User: What is the target?

Expert: It is the omega subunit of bacterial DNA-directed RNA polymerase, and the binder is a nanobody.

Target: MARITVDDCLDRIQNRFDLTLAAAYRARQVASGASAFVEPGRHKPTVIALREIAAGHVGKEVLNRGKA

Starting nanobody: QVQLQESGGGLVQAGGSLRLSCAASGTDLSSSNGGWYRQAPGKEREFVATISPGGSISYADSVKGRFTISRDNAKNTVYLQMNSLKPEDTAVYYCAVLDGRYGIQDYWGQGTQVTVSS

Co-folded model of the target and the binder:
Amino acid sequence: MARITVDDCLDRIQNRFDLTLAAAYRARQVASGASAFVEPGRHKPTVIALREIAAGHVGKEVLNRGKA
Amino acid sequence: QVQLQESGGGLVQAGGSLRLSCAASGTDLSSSNGGWYRQAPGKEREFVATISPGGSISYADSVKGRFTISRDNAKNTVYLQMNSLKPEDTAVYYCAVLDGRYGIQDYWGQGTQVTVSS
Repeated sequence: MARITVDDCLDRIQNRFDLTLAAAYRARQVASGASAFVEPGRHKPTVIALREIAAGHVGKEVLNRGKA
Repeated sequence: QVQLQESGGGLVQAGGSLRLSCAASGTDLSSSNGGWYRQAPGKEREFVATISPGGSISYADSVKGRFTISRDNAKNTVYLQMNSLKPEDTAVYYCAVLDGRYGIQDYWGQGTQVTVSS
């Protein structure tokens, strides 16, 4: 299991505020039952979302879909 | 409407190979995460592999090095090449189209049975 860095996520979403919002929104999707785009293991939804962003499966487009 | 058609499942000896296909209609796979998940009897559905619109790929640790996900955008199809199969790989394999841009709406195929005998 590789450690996630802010730099890994910033390579995908360069604006730190957008990164925070995208990660939060995606984490809520995962917590509500959305299938993960990476192996979830025992990680909390927020960690899963950050891993998805770092791996290139989630970008800031998740913010365009709407709100919880 | 989105429809996913899986094919390629079957019975195979341990050490063998199978290639699963998932043809999609009603959506463009080039703009979505495509993925494979599996569910063995008595277990929860588990992540196997995903491929992003940009071509980024993730695998479950248990299949890394043995399974390869790929996509053919011209055929709107996602594949899973499964090599060095083990009895532990026995499951129903589901294709999914996963679009994080549009919320939690996932689309699933009906599943294809893969059985690996020892």

All structures and binding outcomes here are predictions from modelled interfaces, with nothing measured.

User: Where is the site?

Expert: It spans the target's loop from Ser35 to Pro40, a loop around His57, and helical residues including Tyr25, Gln29 and Val62. Numbering runs sequentially along each chain, without an antibody scheme. Mutations are always in the nanobody, and the residues they touch are the target's.

User: The first round puts arginine in place of Ser52, aspartate in place of Gly100 and glutamine in place of Gly103. Which ranks higher, variant or start?

Expert: The start is predicted to bind far more strongly. Ser52 in CDR2 lies against the target's His57, and both CDR3 glycines make backbone hydrogen bonds to Gln29. The variant has no reliable placement, so crowding is only a guess.

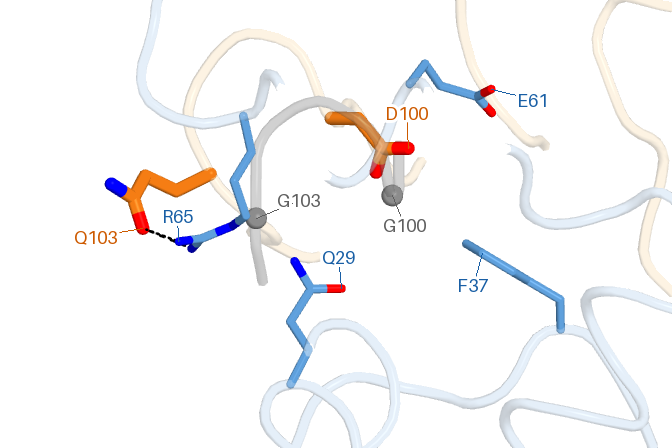
Aspartate 100 and glutamine 103 near Gln29, Phe37 and Arg65, with old side chains gray, new ones orange and target residues blue. Dashes in these pictures mark polar contacts in a single prediction; only those that persist from model to model count as bonds in the text.

User: Can valine in place of Thr50, with alanine in place of Gly100, out-bind the start?

Expert: Yes, it is predicted to. Val50 in CDR2 gives up threonine's hydrogen bonds but rests against the target's Phe37 and His57. Ala100 keeps the Gln29 bond and adds contact with Phe37 and Val62. Added nonpolar contact plausibly outweighs the lost bonds. Both mutations carry forward into the best design so far.

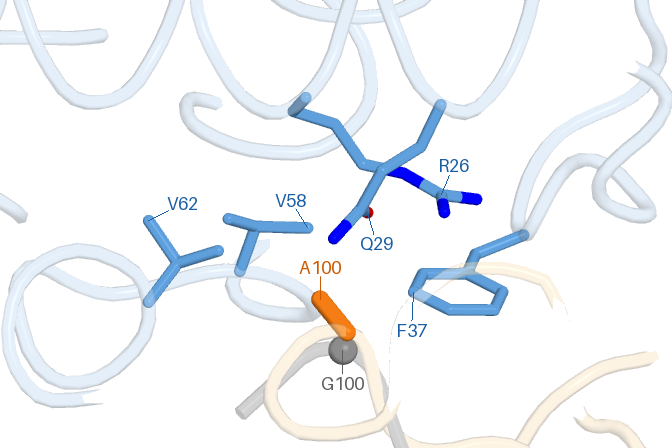
Alanine 100 near the target's Gln29, Phe37 and Val62.

User: Is it tighter or looser with asparagine in place of Arg101, aspartate in place of Tyr102 and glutamine in place of Gly103?

Expert: Tighter, the prediction says. In CDR3, Asp102 hydrogen-bonds to the target's Tyr25, where tyrosine had no stable partner. Asn101 loses arginine's contact with Glu61 and, like Gln103, only grazes Arg65. The nanobody's Ala100 shifts from Phe37 to Val58. The new bond may help, though no mutation is isolated. All three carry forward.

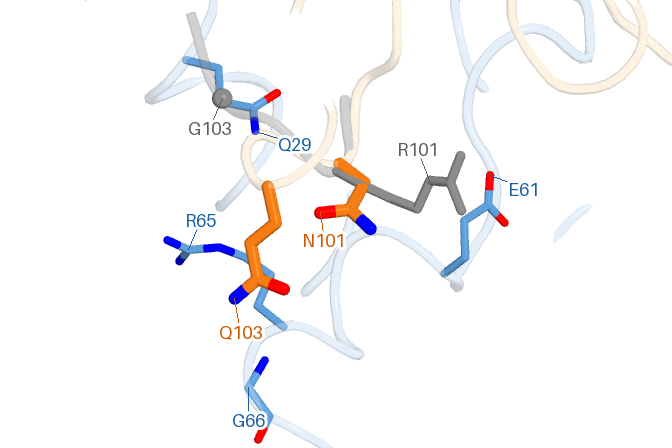
Asparagine 101 and glutamine 103 near the target's Glu61, Arg65 and Gly66.

User: Would tyrosine in place of Asn33, leucine in place of Val50 and tryptophan in place of Ser58 improve on that?

Expert: No, a large predicted setback. Asn33 in CDR1, Val50 and Ser58 in CDR2 all meet the target's His57, the polar two through hydrogen bonds. No trustworthy complex emerges, and three larger side chains may overfill the space.

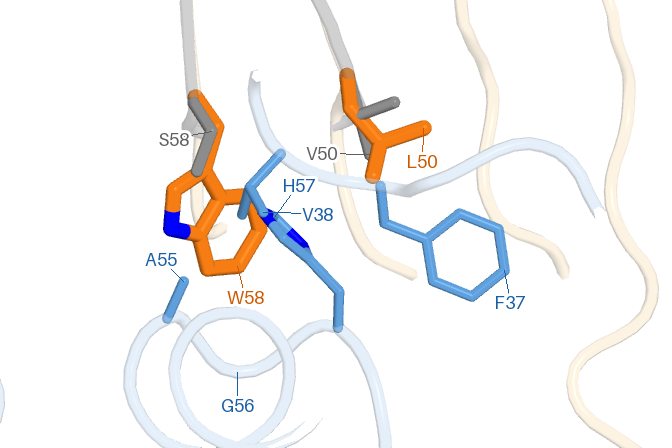
Tryptophan 58 and leucine 50, laid onto the earlier pose, near Phe37 and His57.

User: True or false: tyrosine in place of Asp102 and glycine in place of Gln103 strengthen predicted binding.

Expert: False; modelled binding weakens. The bond to the target's Tyr25 disappears, Tyr102 only brushes Ala68, and Gly103 hardly reaches Gln29. This suggests that at least one of the restored residues suits the site less well.

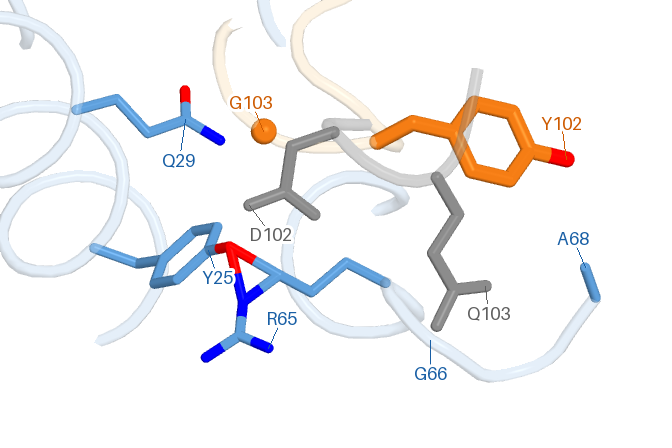
Tyrosine 102 and glycine 103 near the target's Tyr25, Gln29 and Ala68.

User: How does tyrosine in place of Asn33, with histidine in place of Leu98, rank?

Expert: The best design so far is predicted to bind much more strongly. Tyr33 keeps the bond to the target's His57 backbone and adds packing, while His98 in CDR3 still meets Phe37. But the nanobody shifts, perhaps to accommodate the rings, and its Ala100 loses Gln29 and Val58.

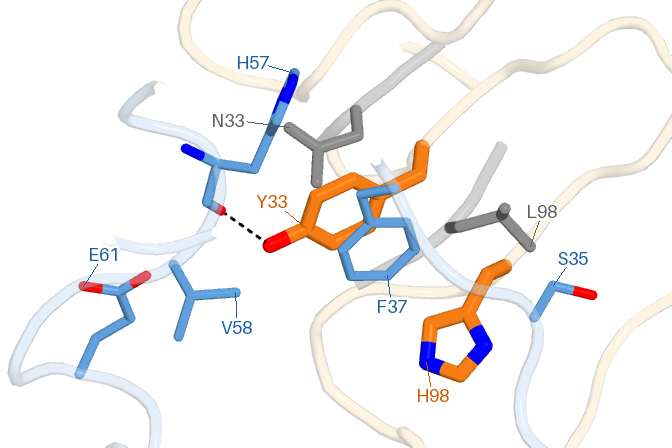
Tyrosine 33 and histidine 98 near the target's Phe37 and His57.

User: Can threonine in place of Ser52, with aspartate in place of Ala100, do better?

Expert: No, it falls far short in the prediction. Ser52 adjoins the target's His57, and Ala100 sits against Val58 and Val62. The variant's position is uncertain, but burying a charge beside valines would probably be costly.

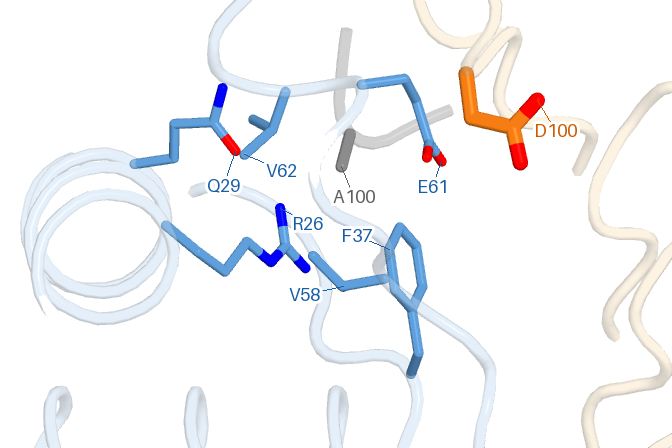
Aspartate 100, laid onto the earlier pose, near Gln29, Val58 and Val62.

User: Tighter or looser with glycine in place of Asn33, arginine in place of Ser52 and threonine in place of Ser56?

Expert: Much looser, as computed, with no dependable pose. Glycine removes the side chain at a position bonded to the target's His57, and arginine adds bulk beside that histidine. Ser56 in CDR2 only skimmed the target.

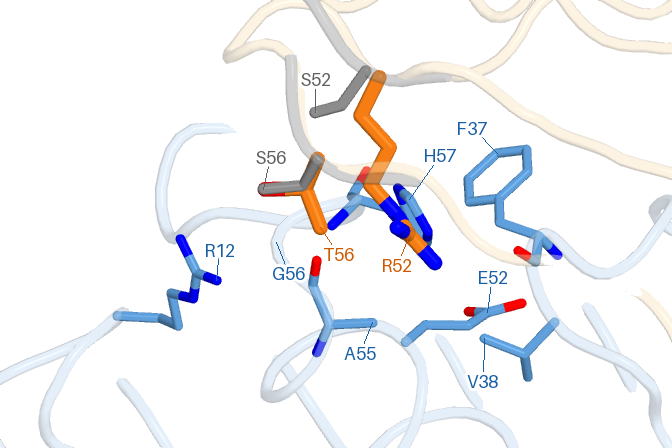
Arginine 52 and threonine 56, laid onto the earlier pose, near Ala55, Gly56 and His57.

User: Would threonine in place of both Val50 and Ser56, with glycine in place of Ala100, be an improvement?

Expert: No, a big setback is predicted. Thr50 regains a bond to the target's Phe37 backbone and Thr56 meets Ala55, but Gly100 loses Gln29, Val58 and Val62. Alanine's methyl group may help seat CDR3.

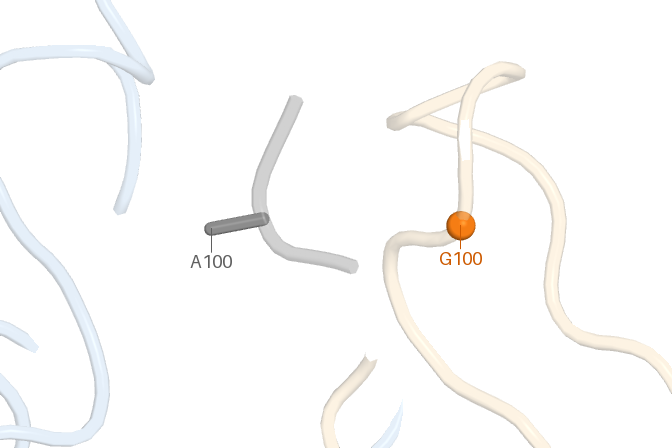
Glycine 100, with the old binder laid onto the new pose and no target residue near enough to draw.

User: True or false: tyrosine in place of Ser31, serine in place of Asn33 and tyrosine in place of Asp102 strengthen predicted binding.

Expert: False; it is expected to weaken sharply. Ser31 in CDR1 had no lasting contact, but the other two bonded to the target's His57 and Tyr25. Disturbing both may be why no convincing complex forms.

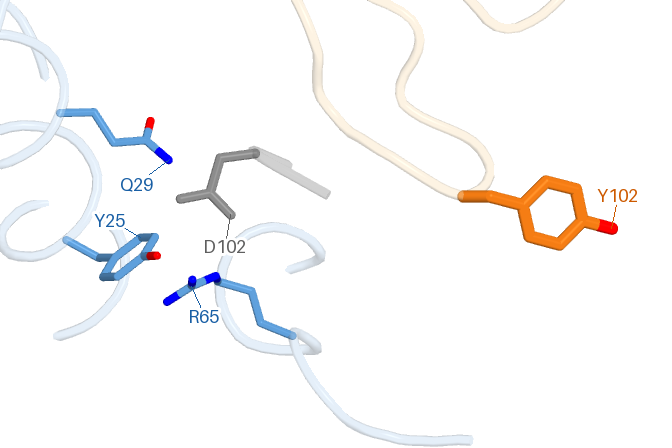
Tyrosine 102, laid onto the earlier pose, near Tyr25, Gln29 and Arg65.

User: Rank threonine in place of Val50, with glycine in place of Asp99, against the best design so far.

Expert: The variant is predicted to be weaker. Thr50 bonds to the target's Phe37 backbone but leaves His57. In CDR3, Asp99 only grazed Phe37, while Gly99 makes a backbone bond to Arg65. The nanobody's Ala100 loses Gln29 and Val58, possibly because the loop loosens.

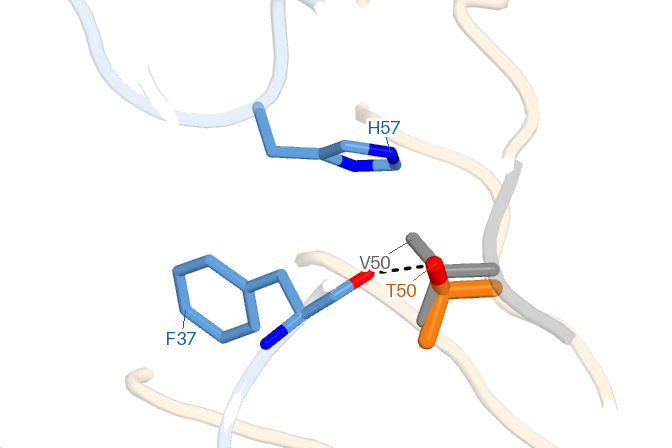
Threonine 50 beside the target's Phe37 and His57.

User: Can histidine in place of Ser52, with tyrosine in place of Asp102, come out ahead?

Expert: No, it is predicted to trail badly. His52 keeps contact with the target's His57 and adds a backbone bond to Gly56. Tyr102 leans on Gln29, and these gains apparently cannot offset losing the Tyr25 bond and Ala100's contact with Val58.

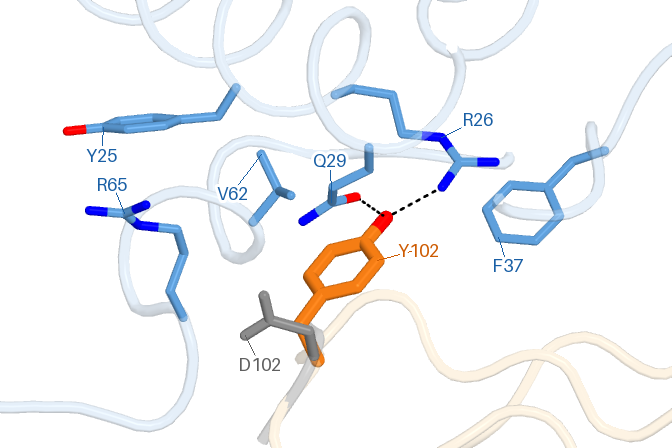
Tyrosine 102 near the target's Tyr25, Gln29 and Arg65.

User: Tighter or looser with threonine in place of Val50, leucine in place of Ala100 and aspartate in place of Gln103?

Expert: Far looser in the model. Leu100 adds the target's Arg26 and Phe37 but loses the Gln29 bond. Thr50 trades His57 for a bond to Phe37, and Asp103 has no stable partner. The nanobody's Asn33 also loses its His57 backbone bond, so the extra bulk may disturb the fit.

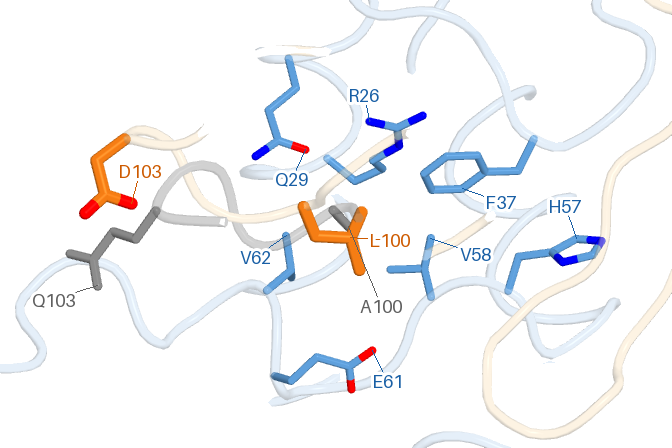
Leucine 100 and aspartate 103 near the target's Arg26, Phe37 and Val62.

User: Would threonine in place of Val50, with tyrosine in place of Ser56, be a step forward?

Expert: No, a large predicted step back. Thr50 bonds to the target's Phe37 and His57, and Tyr56 lies against Arg12 and Gly56, where serine hardly reached. Ala100 loses Val58, but the contacts do not explain so large a drop.

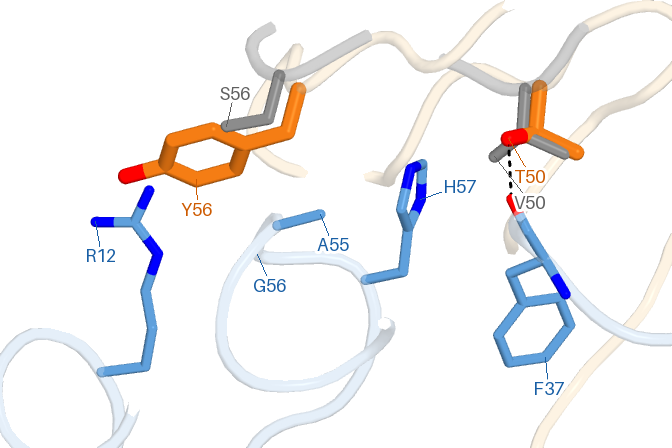
Tyrosine 56 and threonine 50 near the target's Arg12, Phe37 and His57.

User: True or false: isoleucine in place of Leu98 and asparagine in place of Asp102 strengthen predicted binding.

Expert: False; computed binding is weaker. Ile98 still meets the target's Phe37, but Asn102 loses Tyr25, and Ala100 loses Val58. A charged carboxylate may accept tyrosine's hydrogen bond better than an amide does.

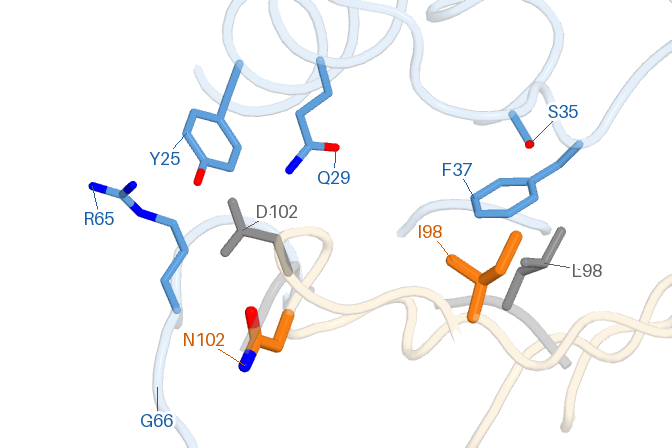
Isoleucine 98 and asparagine 102 near the target's Tyr25 and Phe37.

User: Where does leucine in place of Val50, with isoleucine in place of Asp99, rank?

Expert: Far below the best design so far in predicted strength. Leu50 keeps the target's Phe37 and His57, and Ile99, like aspartate, only brushes Phe37. However, the nanobody's Tyr37 loses contact with Ser35, and the Gln29 bond passes from Ala100 to Asn101, suggesting a less favorable seating.

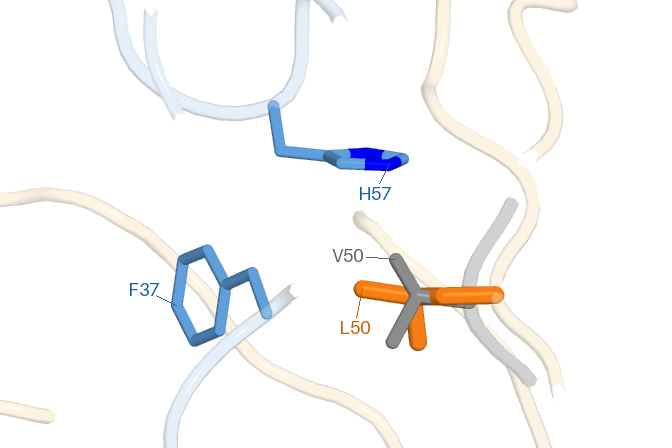
Leucine 50 beside the target's Phe37 and His57.

User: Can glutamine in place of Ile57, phenylalanine in place of Ala100 and tryptophan in place of Asp102 bind better?

Expert: No, the prediction falls short. Position 57 in CDR2 stays marginal. Phe100 keeps the target's Gln29 and spreads onto Phe37, His57 and Glu61, while Trp102 trades Tyr25 for the tail from Asn64 to Ala68. That tail may be too flexible to repay the lost bond.

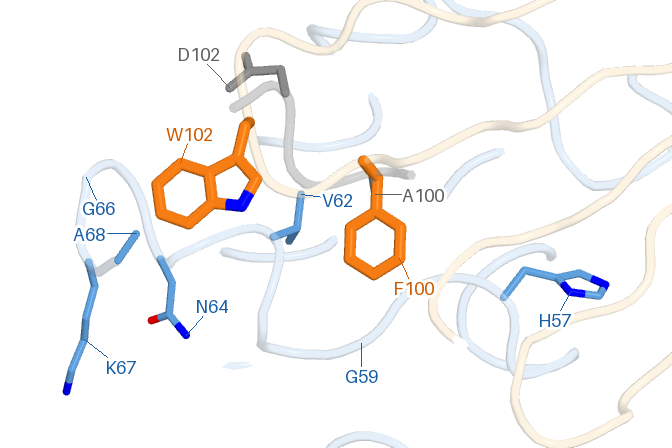
Phenylalanine 100 and tryptophan 102 near the target's His57, Val62 and Ala68.

User: Tighter or looser with glycine in place of Asn33, serine in place of Leu98 and glutamate in place of Asp99?

Expert: Predicted to be much looser, with no credible pose. Asp99 was peripheral, but shrinking the other two probably strips support from the target's His57 and Phe37 at once.

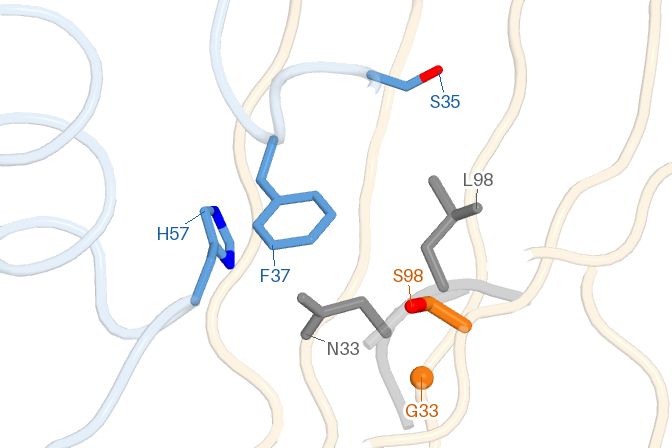
Serine 98 and glycine 33, laid onto the earlier pose, near Ser35, Phe37 and His57.

User: Would arginine in place of Asn33, with asparagine in place of Ser56, be an upgrade?

Expert: No, it is predicted to be a lateral change. Arg33 keeps the bond to the target's His57 backbone, meets Phe37 and forms a salt bridge with Glu61, while Asn56 settles against Gly56. Val50 loses His57 and Ala100 loses Val58, perhaps cancelling the gains. Neither mutation carries forward.

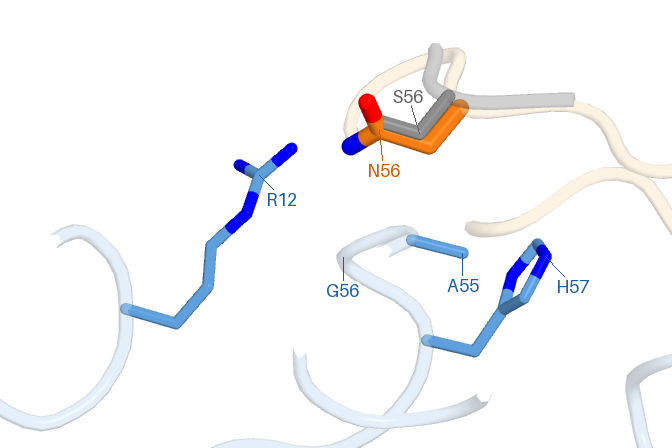
Asparagine 56 near the target's Arg12, Gly56 and His57.

User: Which design is best overall?

Expert: The one from round three, with Val50, Ala100, Asn101, Asp102 and Gln103. It is predicted to bind better than the start, with moderate confidence in its interface.

Final nanobody: QVQLQESGGGLVQAGGSLRLSCAASGTDLSSSNGGWYRQAPGKEREFVAVISPGGSISYADSVKGRFTISRDNAKNTVYLQMNSLKPEDTAVYYCAVLDANDQIQDYWGQGTQVTVSS

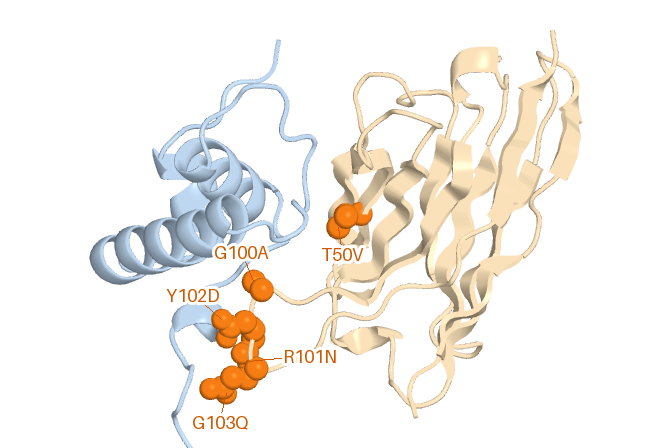
The final complex, target pale blue and nanobody pale orange, with side chains that differ from the start as orange spheres.

User: What does this target want from a binder?

Expert: The predictions favor a close fit around the target's Phe37 and His57, with nonpolar Val50 and Leu98, small Ser52, and hydrogen bonds from Asn33 and Ser58. Arginine at 33 looks tolerable alongside Asn56. The nanobody's unchanged framework residues Tyr37, Arg45, Phe47, Asp61 and Trp108 hold the target's loop from Ser35 to Glu39.

In CDR3, they favor a small nonpolar side chain at 100, against the target's Val58 and Val62 with its backbone bonded to Gln29, and aspartate at 102 for Tyr25.

They disfavor larger residues at 52, leucine or threonine at 50, shrinking 33, glycine, charge or bulk at 100, and replacing Asp102. Because mutations come in groups, these preferences are inferences, and extra contacts alone do not ensure stronger predicted binding.